Engineer: The target is a DUF1905 domain-containing protein from Paucilactobacillus nenjiangensis: MESKHFTYDTKIQQSEIGKGGAFVIFPFNIKAMFDKGRVKVNAKFDGVSYSGSVVNMGLKDNDGNVCYILGITKAIRKEIQKEIGDNVNVEVDVIP

The starting nanobody, numbered sequentially along its chain, is: QVQLQESGGGLVQAGGSLRLSCAASGTIRNFILNGWYRQAPGKERELVAGIIFNGRIYYADSVKGRFTISRDNAKNTVYLQMNSLKPEDTAVYYCAVLVLSEDDSGEIYYYWGQGTQVTVSS

The predicted pose of the binder on its target:
Amino acid sequence: MESKHFTYDTKIQQSEIGKGGAFVIFPFNIKAMFDKGRVKVNAKFDGVSYSGSVVNMGLKDNDGNVCYILGITKAIRKEIQKEIGDNVNVEVDVIP
Amino acid sequence: QVQLQESGGGLVQAGGSLRLSCAASGTIRNFILNGWYRQAPGKERELVAGIIFNGRIYYADSVKGRFTISRDNAKNTVYLQMNSLKPEDTAVYYCAVLVLSEDDSGEIYYYWGQGTQVTVSS
Repeated sequence: MESKHFTYDTKIQQSEIGKGGAFVIFPFNIKAMFDKGRVKVNAKFDGVSYSGSVVNMGLKDNDGNVCYILGITKAIRKEIQKEIGDNVNVEVDVIP
Repeated sequence: QVQLQESGGGLVQAGGSLRLSCAASGTIRNFILNGWYRQAPGKERELVAGIIFNGRIYYADSVKGRFTISRDNAKNTVYLQMNSLKPEDTAVYYCAVLVLSEDDSGEIYYYWGQGTQVTVSS
């Protein structure tokens, strides 16, 4: 049975075009919880709540692990006083 | 919204080449990935090549050295040059853009093309 709760630290990433969007990598394999490459989650960024989706982009790292992504809003980045490139603590609970 | 239109697929002999094009209608903002996926019968859709965040280019191991992705920003078009084609490359090839929503909701979603068939015969 796969875990439904995750906590980790990661770097805030920037989208390539548009320059206003930010996301984090979600490095855990949760494919068994997905039917369509995404799953709804409740997240916390440095303790600040966010409801959104973890999305499979199909990219694999050097170890063959699938990379998923989760958005982090400008509003949240302002609240936690962090910017692109900063580390953030992420908690994720998968919503069944 | 964004609509993606692929072209350039077809039937080709093993060892041959094809060039796929994907023209986008509309403005692409906040993309995380713009690239090509493929799906062979009975298999899951896989990322073949992508222009990803931080300007890096990704290739699946099965196509490295044979396929080249490029983008023409003025034409809002991404290309996949496929050389040294093998029967294993036979699949429907889909253009895709993975984007962050513009409304600061944090939502991430795909735009997909309709797909173009590539068939490589021996």

Analyst: All structures and binding outcomes here are computed predictions, not measurements.

Engineer: What does L100V, in CDR3, do to the interaction with the target?

Analyst: It is predicted to tighten it, so the change is kept. Leucine rests against target loop residue G21 and the adjoining A22, while valine touches only G21. Binder F31 and F53 gain contacts with target S15, and F53 takes over from binder G55 in hydrogen bonding to target E16. The shorter side chain may let the neighbouring loops settle closer.

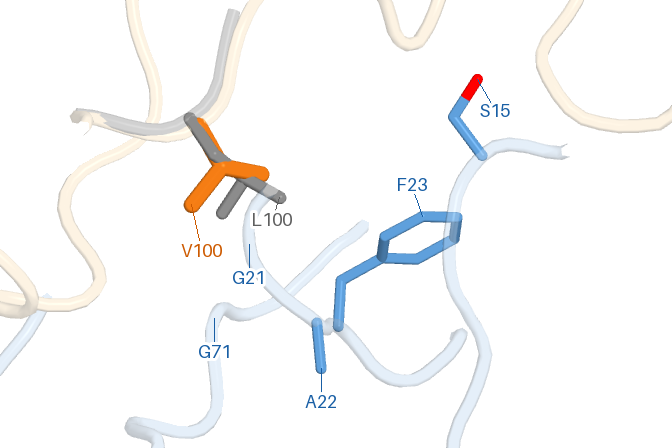
L100V near target G21, A22 and F23, with the old side chain gray, the new one orange and target residues blue. These views use one predicted model apiece and draw its polar contacts as dashes; a bond that most other predictions lack is treated as absent in the text.

Engineer: Is I108L, also in CDR3, expected to enhance or reduce affinity?

Analyst: It is expected to reduce it. Leucine keeps the backbone hydrogen bond to target R38 and still lies against target V55, I69 and L70, but no longer reaches G71. Binder I32 and L98 also lose touch with target I69. Both side chains are hydrophobic, so the difference probably lies in how their branching fits this design.

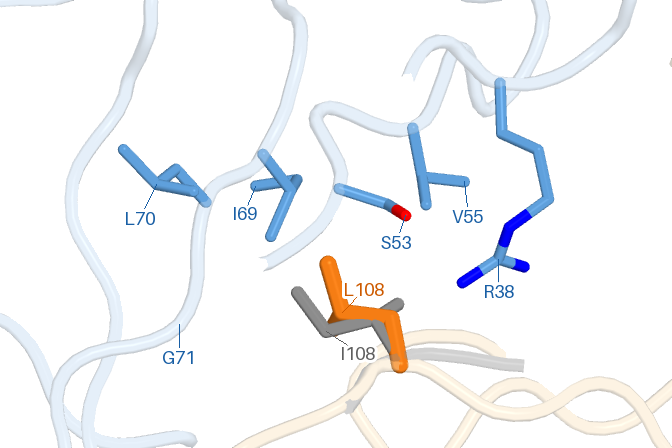
I108L with target R38, V55, I69, L70 and G71.

Engineer: What affinity change is expected for Y58D, in CDR2?

Analyst: A decrease. Both residues contact target L59, so the contacts alone don't explain it. A short, negatively charged side chain is plausibly a poor cover for that leucine.

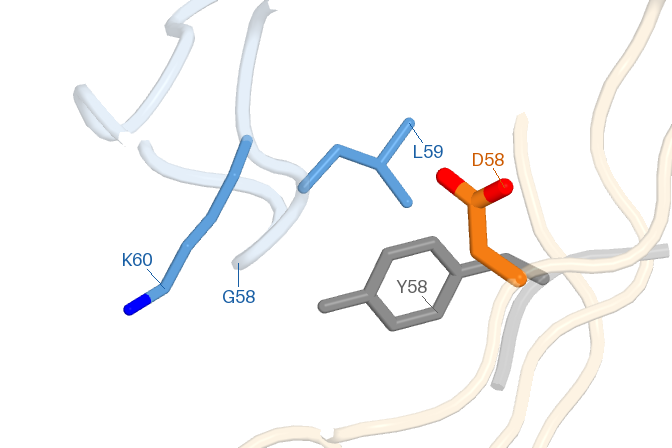
Y58D beside target G58, L59 and K60.

Engineer: Does R29Y, in CDR1, improve binding?

Analyst: No, it is predicted to be a large regression. Arginine only grazes target I17 and G18, and tyrosine only grazes K19. Over in CDR3, binder D104 loses its contacts with target T73 and K74. The slight local contacts don't account for so big an effect.

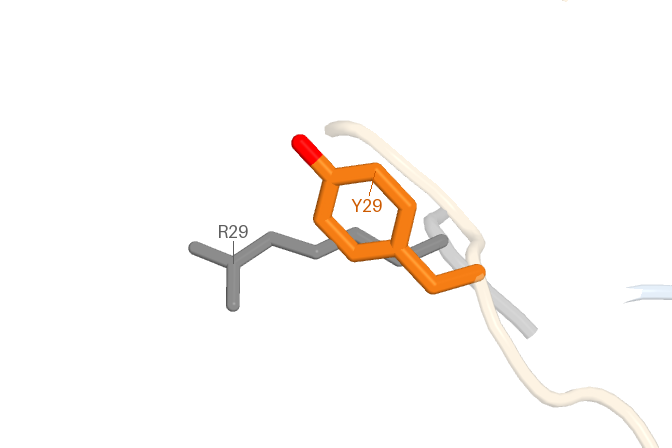
R29Y, with no target residue close enough to be drawn.

Engineer: How does N30W, next along CDR1, affect the interaction?

Analyst: It is predicted to hold about steady, and the change isn't kept. Tryptophan lies along target G18, K19 and G20 as asparagine does, but gives up the hydrogen bond to the K19 backbone. Binder V100 gains contact with target F23, which may offset that loss.

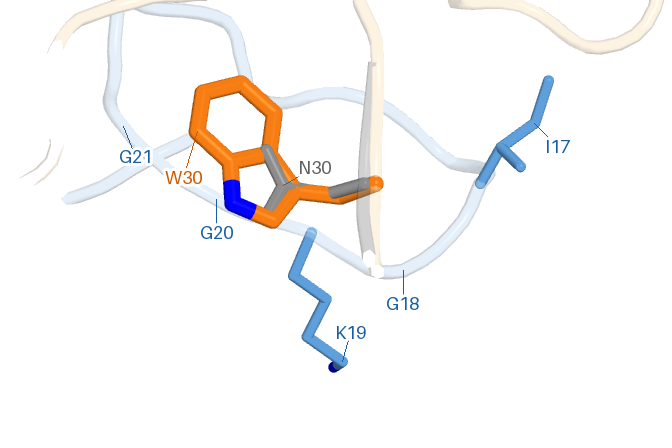
N30W along the target stretch from I17 to G21.

Engineer: Should R29H/I32V/L33F/Y58F, across CDR1 and CDR2, raise or lower affinity?

Analyst: It is expected to lower it sharply. Binder H29 gains a backbone hydrogen bond with target K19, V32 adds target M57 to its contacts, and F33 and F58 both meet target L59. However, binder E44 loses its salt bridge to target K31, and binder L47 leaves target G58. The new contacts may come at the framework's expense, though no single change can be blamed.

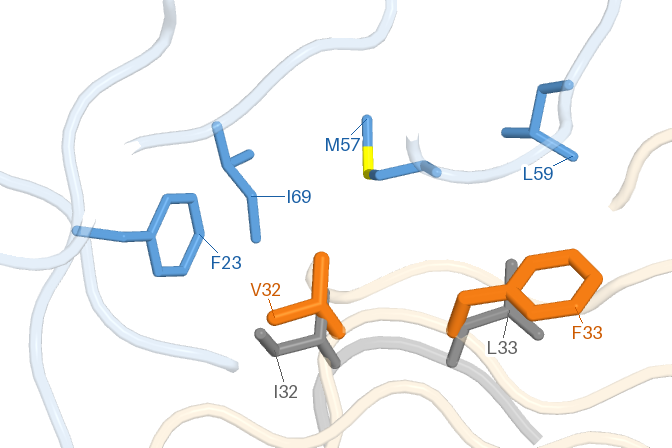
I32V and L33F with target F23, M57, L59 and I69.

Engineer: What is expected of F31V/F53I/S105N/Y110H, which spans all three CDRs?

Analyst: A decrease in predicted affinity. Binder V31 lacks the phenylalanine's packing on target I17. I53 keeps target F23 and picks up Q13, but loses S15, I25 and M57. N105 retains the backbone bond to target Y50, while H110 drops the one to target N56. Removing aromatic bulk from position 53 is a plausible cause, but it isn't isolated here.

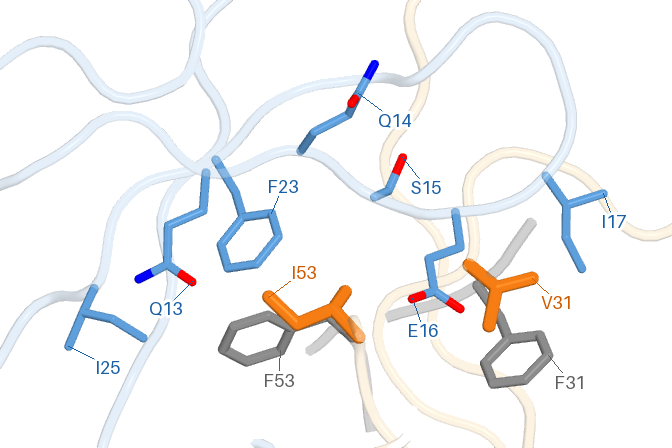
F53I and F31V near target Q13 to I17, F23 and I25.

Engineer: Is L33R/V100I/S105D/Y109R, in CDR1 and CDR3, an improvement?

Analyst: No, the prediction is a regression. Binder R33 forms a hydrogen bond to the target M57 backbone, while binder Y37 loses its own. I100 adds target F23 as binder I32 leaves it. D105 keeps the bond to target Y50, and R109 finds no steady partner. The gains look mostly like exchanges, and the salt bridge to target K31 goes too.

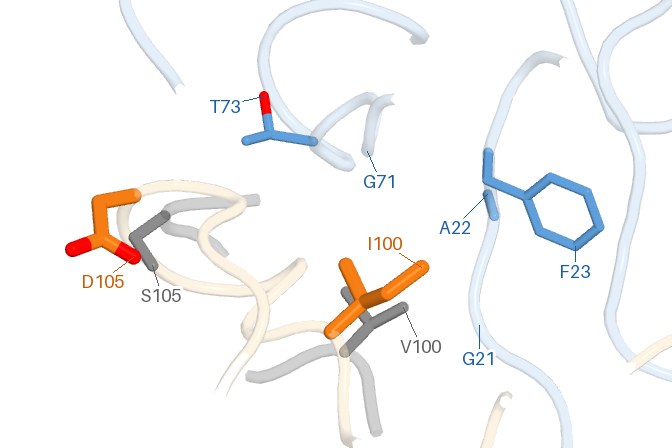
V100I and S105D with target G21, A22, F23, G71 and T73.

Engineer: What does F53W/G106A, in CDR2 and CDR3, do to the interaction?

Analyst: It tightens the modelled interaction, and both changes join L100V. Binder W53 keeps the phenylalanine's contacts, including target F23, I25 and M57, and adds L59 and a hydrogen bond to Q13. That suits a larger ring with a hydrogen bond donor. Binder A106 preserves the backbone bond to target Y50 and now nestles against Y50, G71, I72 and T73, apparently filling space that glycine leaves empty. Either change, or both, could supply the gain.

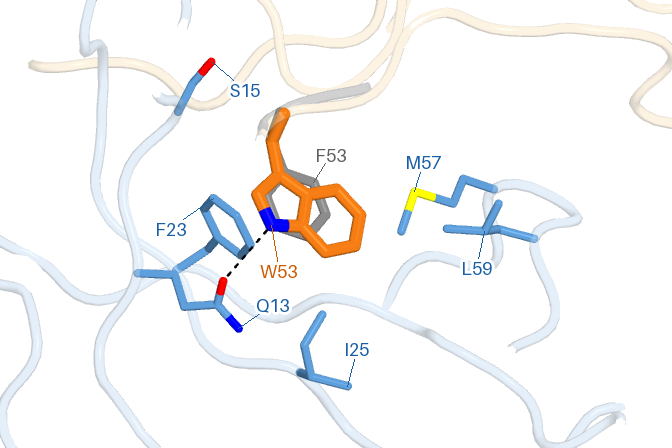
F53W among target Q13, S15, F23, I25, M57 and L59.

Engineer: Is V100A/Y110L, both in CDR3, expected to enhance or reduce affinity?

Analyst: It is expected to reduce it. In the best design so far, binder V100 touches target G21 and F23, and alanine keeps only G21. Leucine at 110 loses the tyrosine's light contact with target V55, N56 and M57, and binder I108 lets go of target L70. Together they seem to leave the hydrophobic surface less well covered.

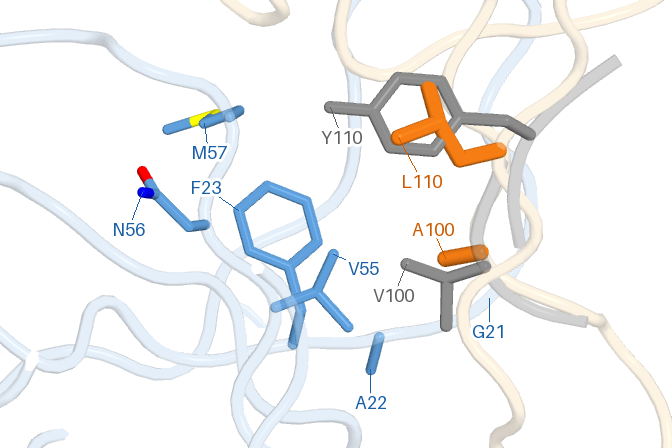
V100A and Y110L with target G21 to F23 and V55 to M57.

Engineer: What is the expected affinity change for G55S/L98R/S105T/Y110W, in CDR2 and CDR3?

Analyst: A large decrease. Binder S55 gains a hydrogen bond to target E16, T105 keeps the bond to target Y50, and W110 has no lasting contact. Binder L98 sits on target M57 and I69, whereas arginine shifts to V55 and the N56 backbone. Putting a charge into that hydrophobic patch is a likely cost, though the other changes may contribute.

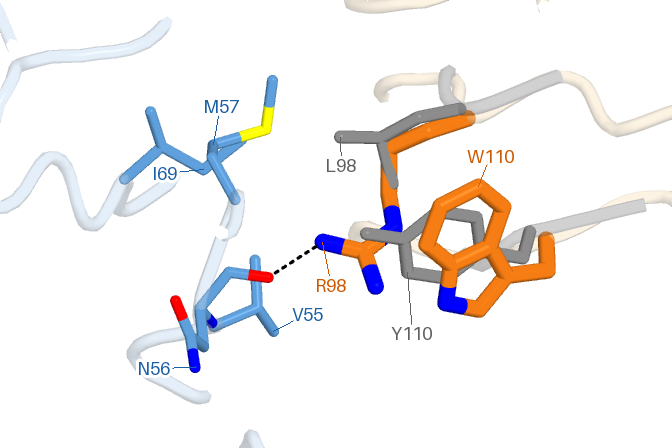
L98R and Y110W near target V55, N56, M57 and I69.

Engineer: Does W53L, in CDR2, improve binding?

Analyst: No, predicted binding is far worse. Leucine still touches target F23 and M57, but loses I25, L59 and the hydrogen bonds with Q13 and E16. Binder Y37 and V100 shed contacts too. This change stands alone, so it suggests that hydrophobicity isn't enough here and a broad aromatic ring matters.

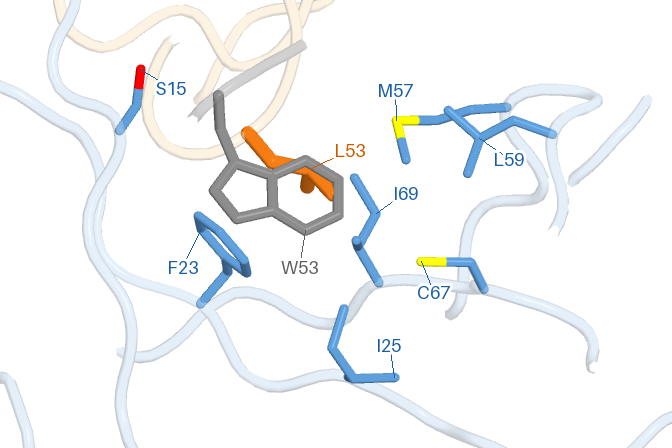
W53L with target S15, F23, I25, M57, L59 and I69.

Engineer: How does I32L/L33I/N54L/V100L, across all three CDRs, affect the interaction?

Analyst: It is predicted to loosen it. Binder L32 and I33 gain packing on target M57, and L54 meets target Q14, E16 and I17. L100 regains target A22 but loses the backbone bond with G21, and binder N30 moves off target G18 to G20. The added packing doesn't pay off, and restoring leucine at 100 may undo the earlier benefit of valine.

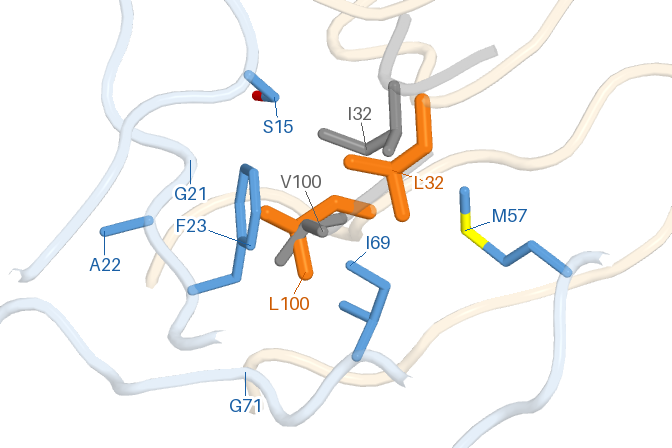
V100L and I32L near target G21, A22, F23, M57 and I69.

Engineer: Should F31A/N54D/A106P/E107D, again in all three CDRs, raise or lower affinity?

Analyst: It is expected to lower it greatly. Binder A31 loses the packing on target I17, and D54 merely brushes target E16, as asparagine does. D107 gains hydrogen bonds to target Y50 and S53, but P106 loses all of alanine's contacts. Proline has no backbone NH to donate and restricts the loop's shape, making it a likely, though unproven, cause.

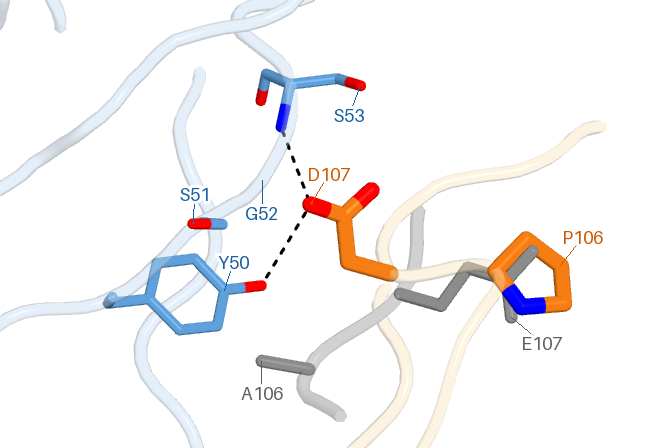
A106P and E107D near target Y50 to S53, with the old binder laid onto the new pose.

Engineer: What affinity change is expected for F31I/I57L/I108L/Y110P, also spread over the CDRs?

Analyst: An increase, and all four changes are kept. Binder I31 trades contacts with target S15 and I17 for a backbone hydrogen bond with E16, while binder R29 settles onto I17 and G18. Position 57 has no steady contact either way. L108 keeps isoleucine's partners, and P110 rests on target M57, which tyrosine only skims. I108L fares worse alone in an earlier design, so it may depend on its surroundings or be outweighed by the other changes.

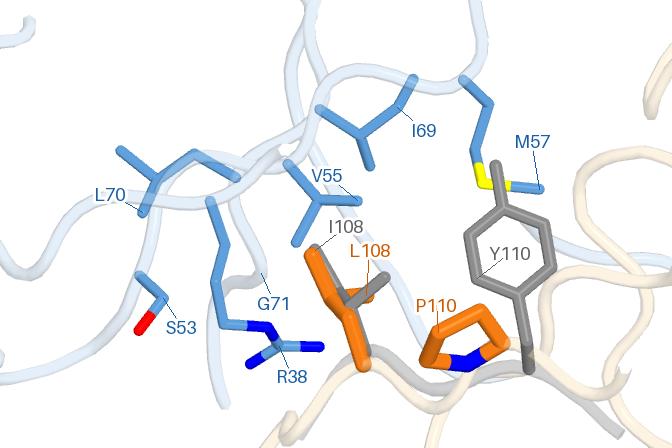
I108L and Y110P with target R38, V55, M57, I69 and L70.

Engineer: Is R29K/Y58R, in CDR1 and CDR2, an improvement?

Analyst: No, predicted binding is neither better nor worse, and the pair isn't kept. Binder K29 lies on target I17 and G18 as arginine does, and R58 still covers target L59. Lysine preserves the positive charge at 29, and arginine's long hydrocarbon stem may stand in for the ring at 58 in a way aspartate cannot.

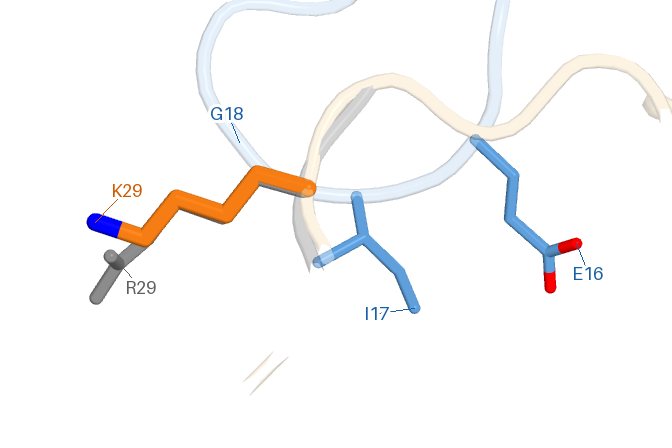
R29K beside target E16, I17 and G18.

Engineer: Which design is best overall?

Analyst: The one carrying F31I/F53W/I57L/L100V/G106A/I108L/Y110P. It is predicted to bind far better than the start, with a confidently modelled interface. Its sequence is: QVQLQESGGGLVQAGGSLRLSCAASGTIRNIILNGWYRQAPGKERELVAGIIWNGRLYYADSVKGRFTISRDNAKNTVYLQMNSLKPEDTAVYYCAVLVVSEDDSAELYPYWGQGTQVTVSS

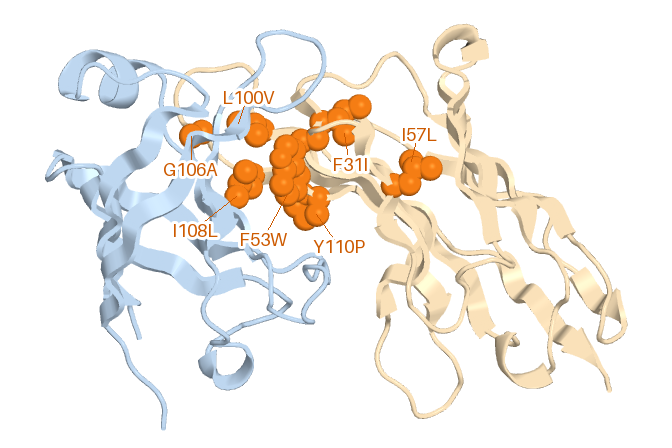
The final complex, with the target pale blue, the binder pale orange and side chains that differ from the start as orange spheres.

Engineer: What does this target want from a binder?

Analyst: The predictions favor close coverage of the hydrophobic surface formed by target F23, I25, V55, M57, L59 and I69. They favor a large aromatic at binder 53, with tryptophan also bonding to target Q13, and aliphatic residues at 32, 98 and 108. Valine beats leucine at 100, and alanine at 106 and proline at 110 each belong to a favored combination.

Around that core, the final model relies on backbone hydrogen bonds, from binder 30 and 31 to the target loop around E16, from 105 and 106 to target Y50, and from 108 to target R38. Binder D104 holds the target helix at K74 and A75. In the framework, Y37 bonds to target M57, while E44 and R71 form salt bridges with target K31 and E16. A long, positive side chain appears to suit binder 29.

The predictions disfavor tyrosine at 29, leucine at 53 and aspartate at 58. Arginine at 98 and proline at 106 also look risky, though each appears only alongside other changes. Extra contacts are no guarantee of better predicted binding, especially when they displace existing ones.